The target is a MerR family transcriptional regulator from Priestia: MNTVNQFIDVSYHREKDGFEERKKVAKSIMDKELYEQFYPSEKFVYGDSYASVPNDLQLYVQQYDGGQEEVEVIAEFTNHLVIKDENVDDQTHDIIKVSLRKEENKWVVYSIEE

The starting binder is a nanobody: AVQLQASGGGFVQPGGSLRLSCAASGFISGIDMTGWFRQAPGKEREFVSAILSTGALTYYADSVKGRFTISRDNSKNTVYLQMNSLRAEDTATYYCAATNSYESTYDDPDLYNYWGQGTQVTVSS

Predicted complex (target, then binder):
Amino acid sequence: MNTVNQFIDVSYHREKDGFEERKKVAKSIMDKELYEQFYPSEKFVYGDSYASVPNDLQLYVQQYDGGQEEVEVIAEFTNHLVIKDENVDDQTHDIIKVSLRKEENKWVVYSIEE
Amino acid sequence: AVQLQASGGGFVQPGGSLRLSCAASGFISGIDMTGWFRQAPGKEREFVSAILSTGALTYYADSVKGRFTISRDNSKNTVYLQMNSLRAEDTATYYCAATNSYESTYDDPDLYNYWGQGTQVTVSS
């Protein structure tokens, strides 16, 4: 549960300020293949006027008894997009399925479905 | 990885219309903007149009304003370029591109991380 919260908070928070720190956290909780899908280039940047922030996160876990080595979680949240110099202030609603596997007593995100 | 597939090119007479499609597959959540660029033989690739992934903003090169319309269909992960009142100068290979970033330089090809194969548009009598 904490891993999915952290995943959404760092991987769907897209703005220039704090980007490298959020990217570093994302790398630590995602498998390599998924990480490279989110961060395909070292020269990835956002302009000063752009921010997309996830809010109102709701998590739904399917029949978890604590013994599984893999779990699927449904994450429902809003993305709040602001582009200041274009007067954009929009919200969109996302529902995604997050797949995690246990690696050495920690959960790692390895796949999402939209 | 994001994959982009451009289609809909062809031969058309001046004044005619074509509709290009750019279908995206793979990791779609990472796309912030999709654009169209074109390149005629011996020329540099030039910006045509772009749309935010939410649809909130659209952009057009001055040379196509009023004639081309970019749109998206969220249910199909597809961006369209409706090209009307085509002219010989619109003859080019048209490329769709996508990026997982945003800057005010939306017309700069270097902003775009993913590129589709081109589709040929030829406007000739």

Numbering runs sequentially along each chain, with no antibody scheme. Every structure and binding effect here is computed rather than measured.

The site spans target helices, strands and loops. In the binder's CDR1, F27 rests on target Q37, F38 and I112, while D32 forms a salt bridge with target R14. CDR2 meets target E86 and V88, and CDR3 follows the target loop from P40 to G47. Each round mutates the current lead, the best binder so far.

## Round 1

Up, down or flat: where does predicted binding go after T54F? Down. The CDR2 threonine only grazes target L81, D90 and T92. Phenylalanine may be too bulky there, but the variant cannot be placed confidently on the target, so crowding is an inference. T54 stays.

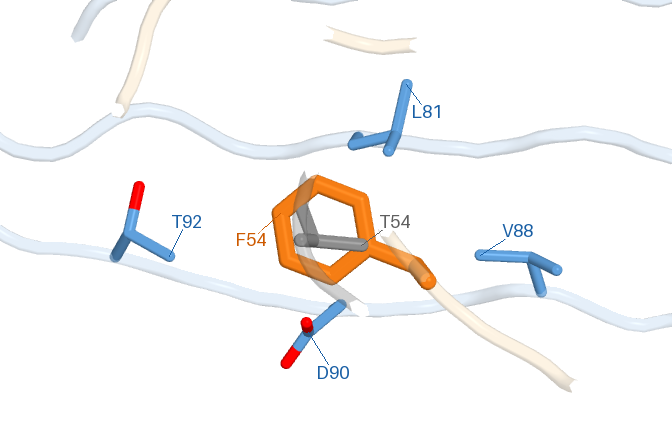
T54F near target L81, D90 and T92, with the old side chain gray, the new one orange and target residues blue. Here and below, any dashes link polar atoms that lie close in one sampled model; the description keeps to bonds found in a majority of the models.

## Round 2

Frankly, is L57W bad news for binding? Yes, predicted binding suffers. L57 in CDR2 lies against target E86 and V88, and tryptophan yields no reliable complex. Leucine stays, perhaps fitting beside the valine where a broad ring cannot.

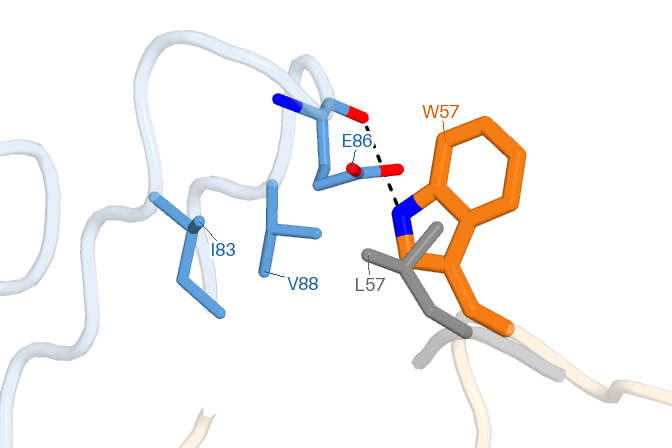
L57W beside target I83, E86 and V88.

## Round 3

Is N100W likely to make the binder stickier? No, it is predicted to be less sticky. N100 in CDR3 touches target P40 and F44, and its backbone hydrogen-bonds to target Y46. The variant's placement is uncertain, but so large a ring could dislodge that backbone. N100 stays.

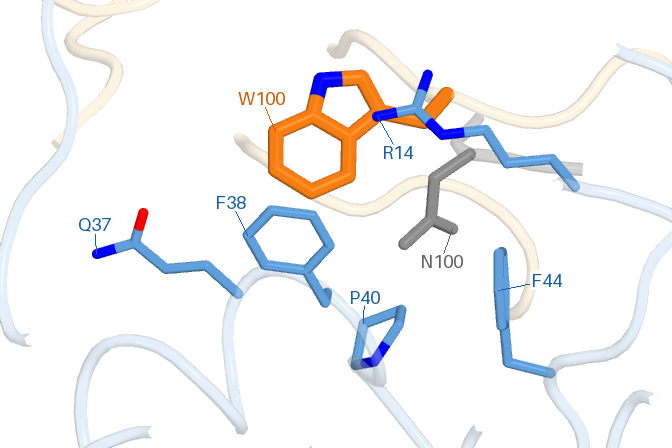
N100W among target F38, P40 and F44.

## Round 4

L52D, Y59N and Y102F: good idea or bad? Bad; computed binding drops, and none is kept. Beforehand, L52 skims target L81 and I83, Y59 skims target E86, and Y102 contacts target G47, Y50 and I83. Putting aspartate beside hydrophobic residues could be costly, but with no dependable structure and simultaneous mutations, the cause stays open.

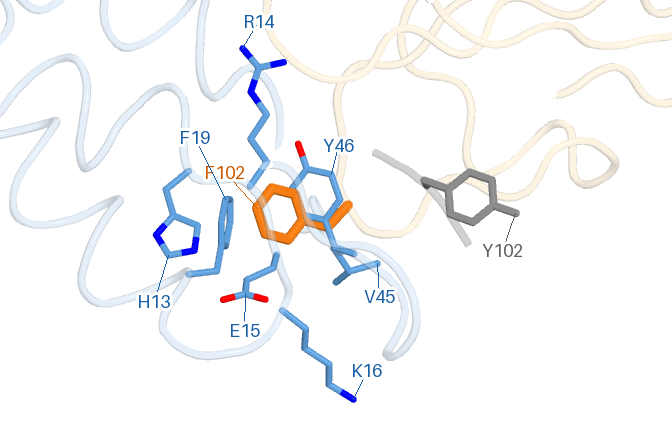
Y102F, with the variant overlaid on the earlier design's pose, near target R14, V45 and Y46.

## Round 5

Is binding impaired by A56N, N100E and Y102V? Yes, the prediction says so, and the current lead stands. A56 originally touches target V88, N100 target P40 and F44, and Y102 target Y50 and I83. Added polarity or the lost ring might spoil this packing, though no trustworthy complex emerges.

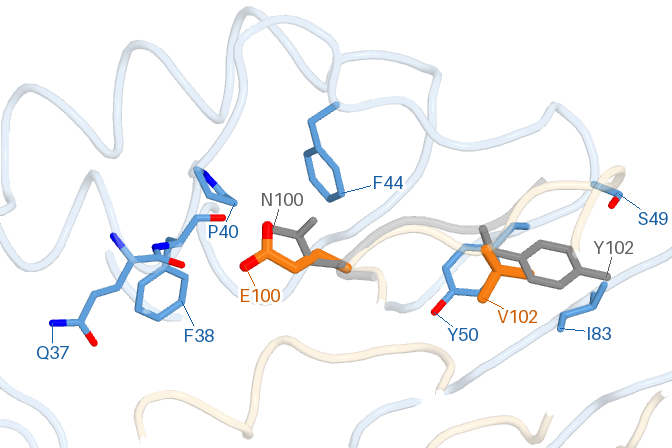
Y102V and N100E, overlaid on the earlier design's pose, with target P40, F44, Y50 and I83.

## Round 6

Are G30V, Y59R and N100H an upgrade over the current lead? No, they are a predicted sideways move and are not kept. V30 reaches target F38, R59 makes a salt bridge with target E86, and H100 preserves asparagine's contacts. However, binder Y102 loses its backbone hydrogen bond with target G47, possibly offsetting the gains.

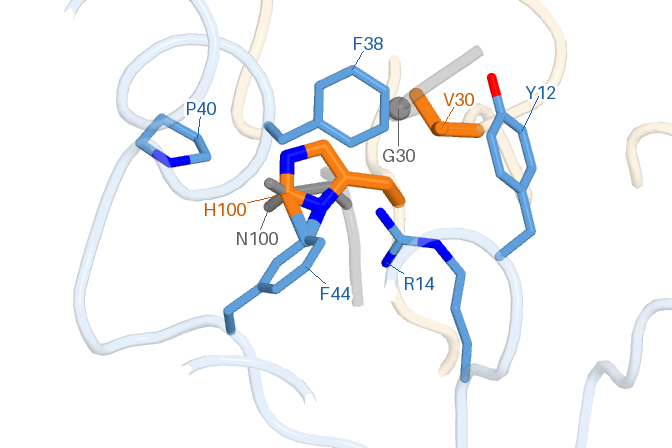
N100H and G30V with target F38, P40 and F44.

## Round 7

Does binding go up, down or stay flat after G30M and D32E? It is modelled as flat, so the current lead remains. Where glycine only brushes target R14, M30 lies against target Y12, R14 and F38. E32 keeps aspartate's links to target R14 and Y50 but loses Y46, and binder S29 loses its backbone bond to R14. These changes may cancel.

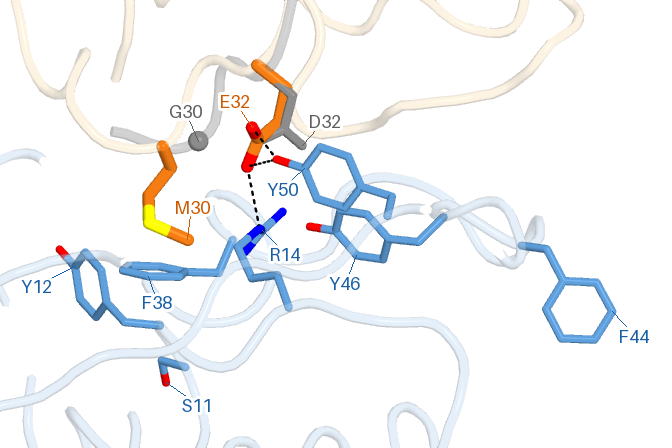
D32E and G30M near target Y12, R14, F38 and Y50.

## Round 8

Are S29F and N113F bad news for binding? No, good news: predicted binding rises, making this the current lead. F29 trades serine's hydrogen bonds to target R14 and E114 for packing along target I112, E113 and E114. F113 reaches target S41, where asparagine has no stable contact, and binder F27 adds target L34. The rings plausibly bury more surface, although neither earns the credit alone.

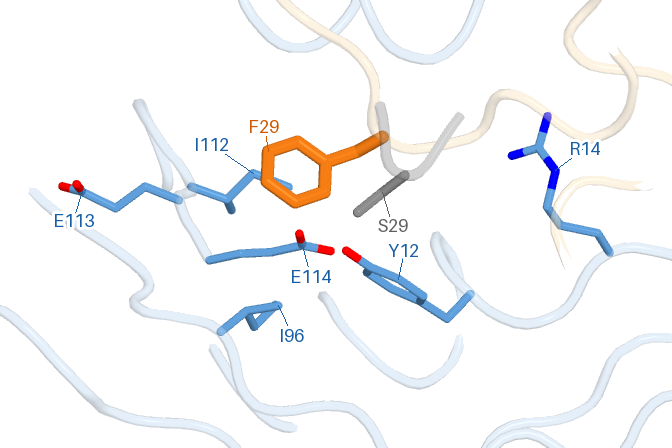
S29F beside target I112, E113 and E114.

## Round 9

Are F27T and F29N likely to make the binder stickier? No, weaker binding is expected, and both rings stay. F27 covers target L34, Q37, F38 and I112, while F29 covers target I112 through E114. The variant has no convincing placement; small polar side chains probably cannot replace that hydrophobic cover.

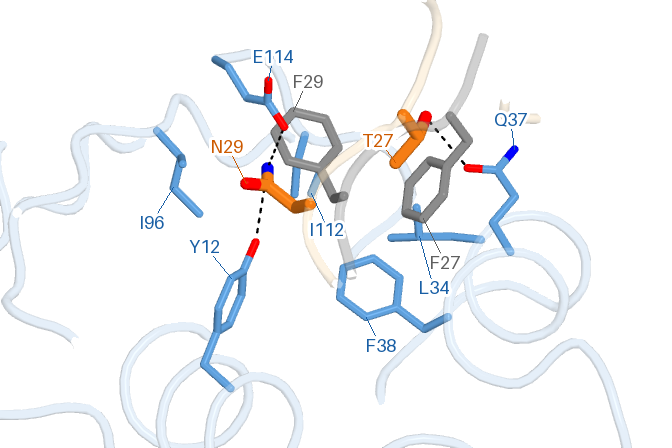
F29N and F27T with target L34, F38, I112 and E114.

## Round 10

What about G30S: good idea or bad? Neither, really; predicted binding holds steady, and glycine stays. Glycine grazes target R14, and serine merely extends that fringe to target Q37 and F38. It seems too short to pack usefully.

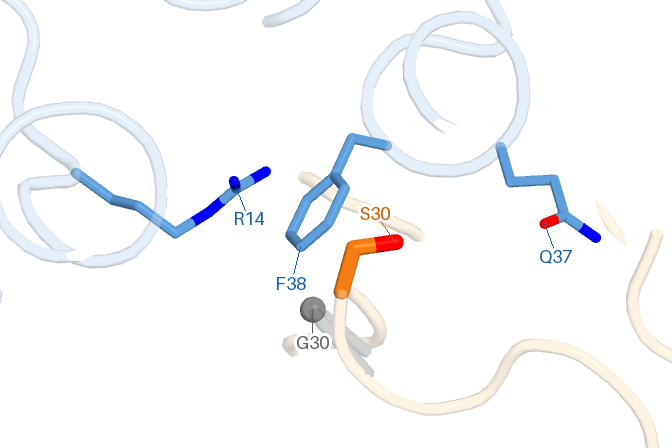
G30S near target R14, Q37 and F38.

## Round 11

Is binding impaired by N100V and E103W? Yes, modelled binding weakens, and both are dropped. In the current lead, N100 touches target P40 and makes backbone hydrogen bonds to target R14 and Y46, while E103 rests on target V45. Branched valine might distort the loop, but the variant's geometry is unreliable and either mutation could be responsible.

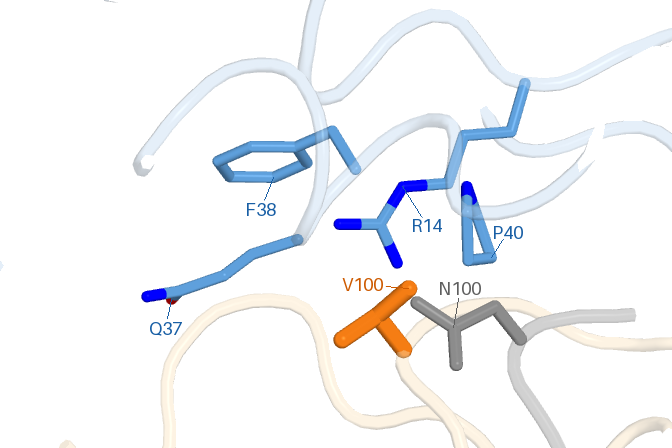
N100V beside target R14, F38 and P40.

## Round 12

Are F29M, N100I and S101V an upgrade? No, they are a predicted downgrade, and none is retained. They replace the ring lying along target I112 through E114, the asparagine against target P40, and the serine against target V45. No credible complex explains the loss, but extra hydrophobicity in CDR3 is evidently no guarantee of improvement.

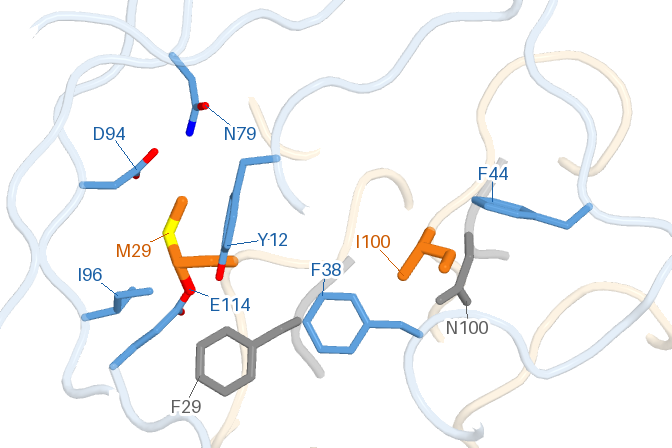
F29M and N100I with target Y12, F38, F44 and E114.

## Round 13

Up, down or flat after E103Y? Computed binding goes up, and this becomes the current lead. Glutamate simply leans on target V45; tyrosine hydrogen-bonds to that residue's backbone and lies against target Y46 and G47. Elsewhere, binder L52 gains packing with target I83, while binder D32 and Y102 lose hydrogen bonds to target Y46 and G47, respectively. A neutral ring with a polar tip appears to suit this loop.

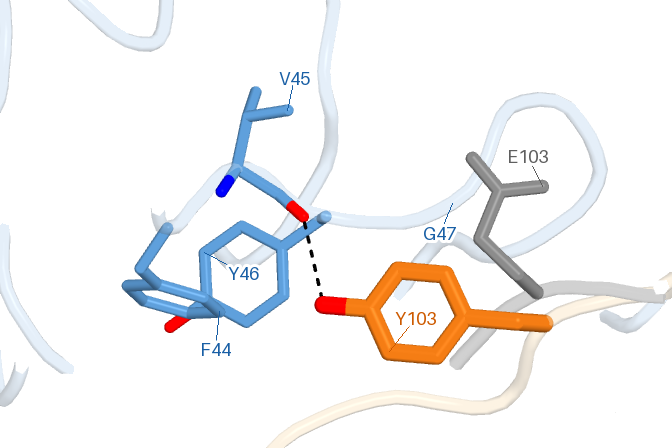
E103Y along target F44, V45, Y46 and G47.

## Round 14

Are G30M, D32E and S104T bad news for binding? No, predicted binding rises, and all three enter the current lead. M30 settles against target Y12, R14 and F38, where glycine offers almost nothing. E32 retains aspartate's hydrogen bond and packing with target Y50, and position 104 shifts its glancing contact from target D85 to S49. The first two mutations are neutral together in round 7, so the difference may lie in T104 or in the mutations acquired since.

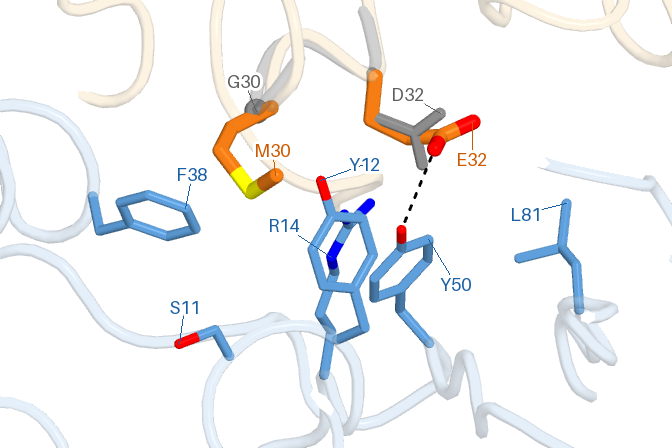
G30M and D32E among target Y12, R14, F38 and Y50.

## Round 15

Are F29S and Y103S likely to make the binder stickier? No, it is predicted to be far less sticky, so both rings remain. S29 hydrogen-bonds to target Y12 and E114 in place of phenylalanine's packing, while S103 loses tyrosine's hold on target V45 and G47. The new polar contacts apparently cannot repay those losses.

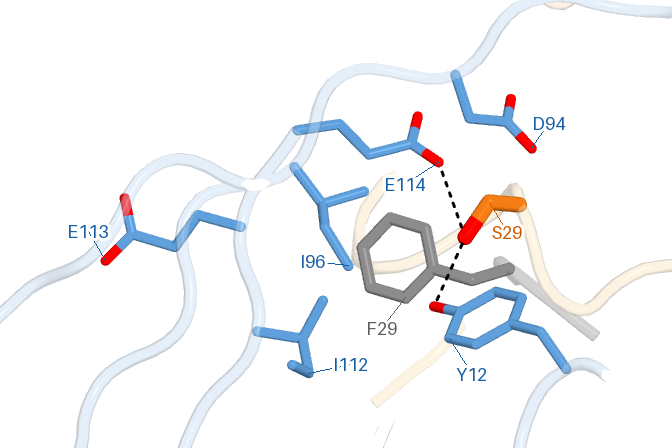
F29S near target Y12, I112, E113 and E114.

## Round 16

F27L with T104Q: good idea or bad? Bad; computed binding drops sharply, and neither is kept. Of target L34, Q37, F38 and I112, all contacted by F27, leucine retains only Q37. Q104 loses threonine's faint touch on target S49. The lost ring seems the likelier cause, though it is not tested alone.

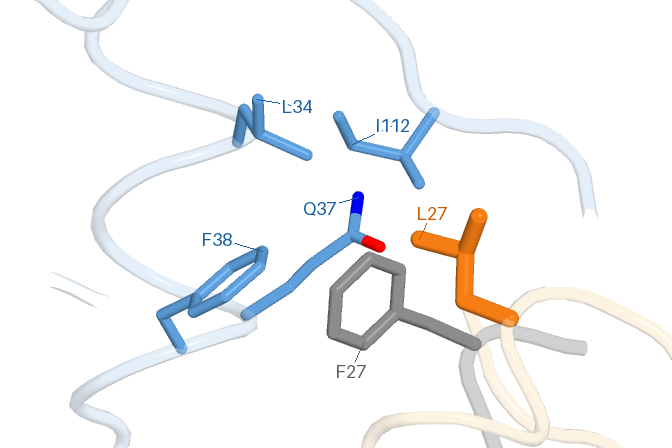
F27L with target L34, Q37, F38 and I112.

## Round 17

Is binding impaired by Y103R? Yes, severely in the prediction, so tyrosine stays. Arginine keeps the hydrogen bond to the target V45 backbone but loses packing on target G47. Binder S101 also loses its bond to target G47 and its contact with target Y50. This suggests that tyrosine's flat ring helps seat CDR3 in a way a flexible, charged chain cannot.

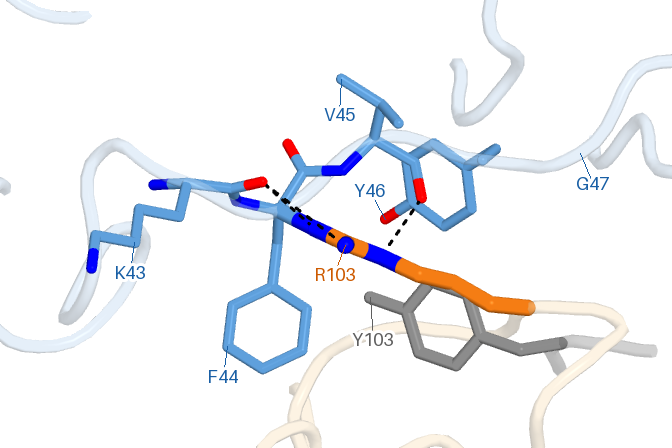
Y103R beside target V45, Y46 and G47.

## Round 18

Are E32L and Y114F an upgrade over the current lead? No, they are a large predicted downgrade and are discarded. L32 touches target R14 and Y50 but cannot make glutamate's hydrogen bond to Y50, and binder M30 loses contact with R14. Either ring at binder position 114 only grazes target Q37 and P40, so suspicion falls mainly on removing an acid near the arginine.

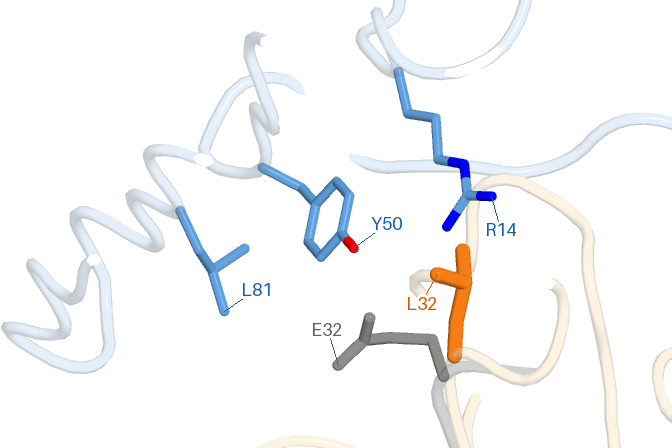
E32L near target R14, Y50 and L81.

## Round 19

Up, down or flat after M30R and F113N? Modelled binding goes far down, and the current lead stands. Methionine's packing on target Y12 and R14 disappears; R30 hydrogen-bonds to target Y46 and the F38 backbone, but brings positive charge close to target R14. N113 gives up phenylalanine's contacts with target P40, S41 and F44. Repulsion and lost packing may both contribute.

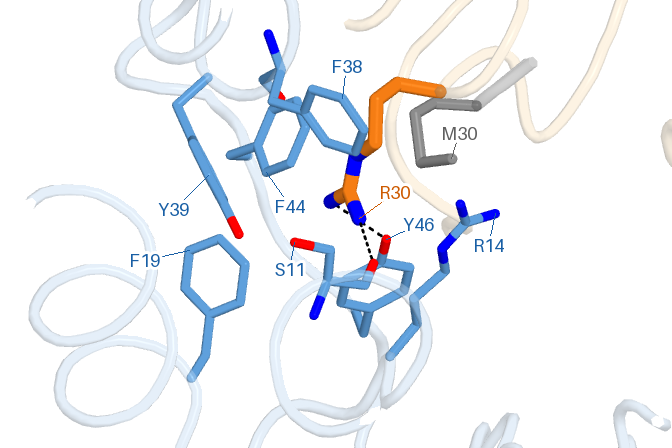
M30R among target R14, F38, F44 and Y46.

## What the predictions favor

The best design overall comes from round 14: AVQLQASGGGFVQPGGSLRLSCAASGFIFMIEMTGWFRQAPGKEREFVSAILSTGALTYYADSVKGRFTISRDNSKNTVYLQMNSLRAEDTATYYCAATNSYYTTYDDPDLYFYWGQGTQVTVSS

It carries S29F, G30M, D32E, E103Y, S104T and N113F. Its predicted binding is far better than the starting design's, with moderate confidence in the interface.

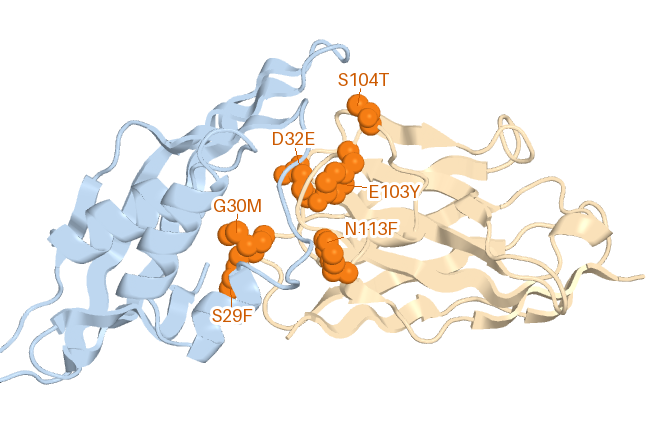
The final complex, with the target pale blue, the binder pale orange and side chains that differ from the start as orange spheres.

What does this target want from a binder? The predictions favor aromatic cover: F27 over target L34, Q37, F38 and I112, F29 along target I112 through E114, and F113 against target P40, S41 and F44. Binder Y103, the only gain isolated by a single mutation, combines packing with a hydrogen bond to the target V45 backbone.

Near target R14, they favor an uncharged, flexible side chain such as methionine at binder position 30, and an acid at 32 that hydrogen-bonds to target Y50. Binder L52, L57, Y59 and Y102 hold the target's I83, E86 and V88 patch, while compact, polar N100 and S101 fit along the loop around target F44 and Y46.

The predictions discourage phenylalanine at binder position 54, tryptophan at 57 or 100, and arginine at 103. Less directly, combined mutations argue against giving up the rings at 27, 29 and 113, placing positive charge at 30, or removing the acid at 32.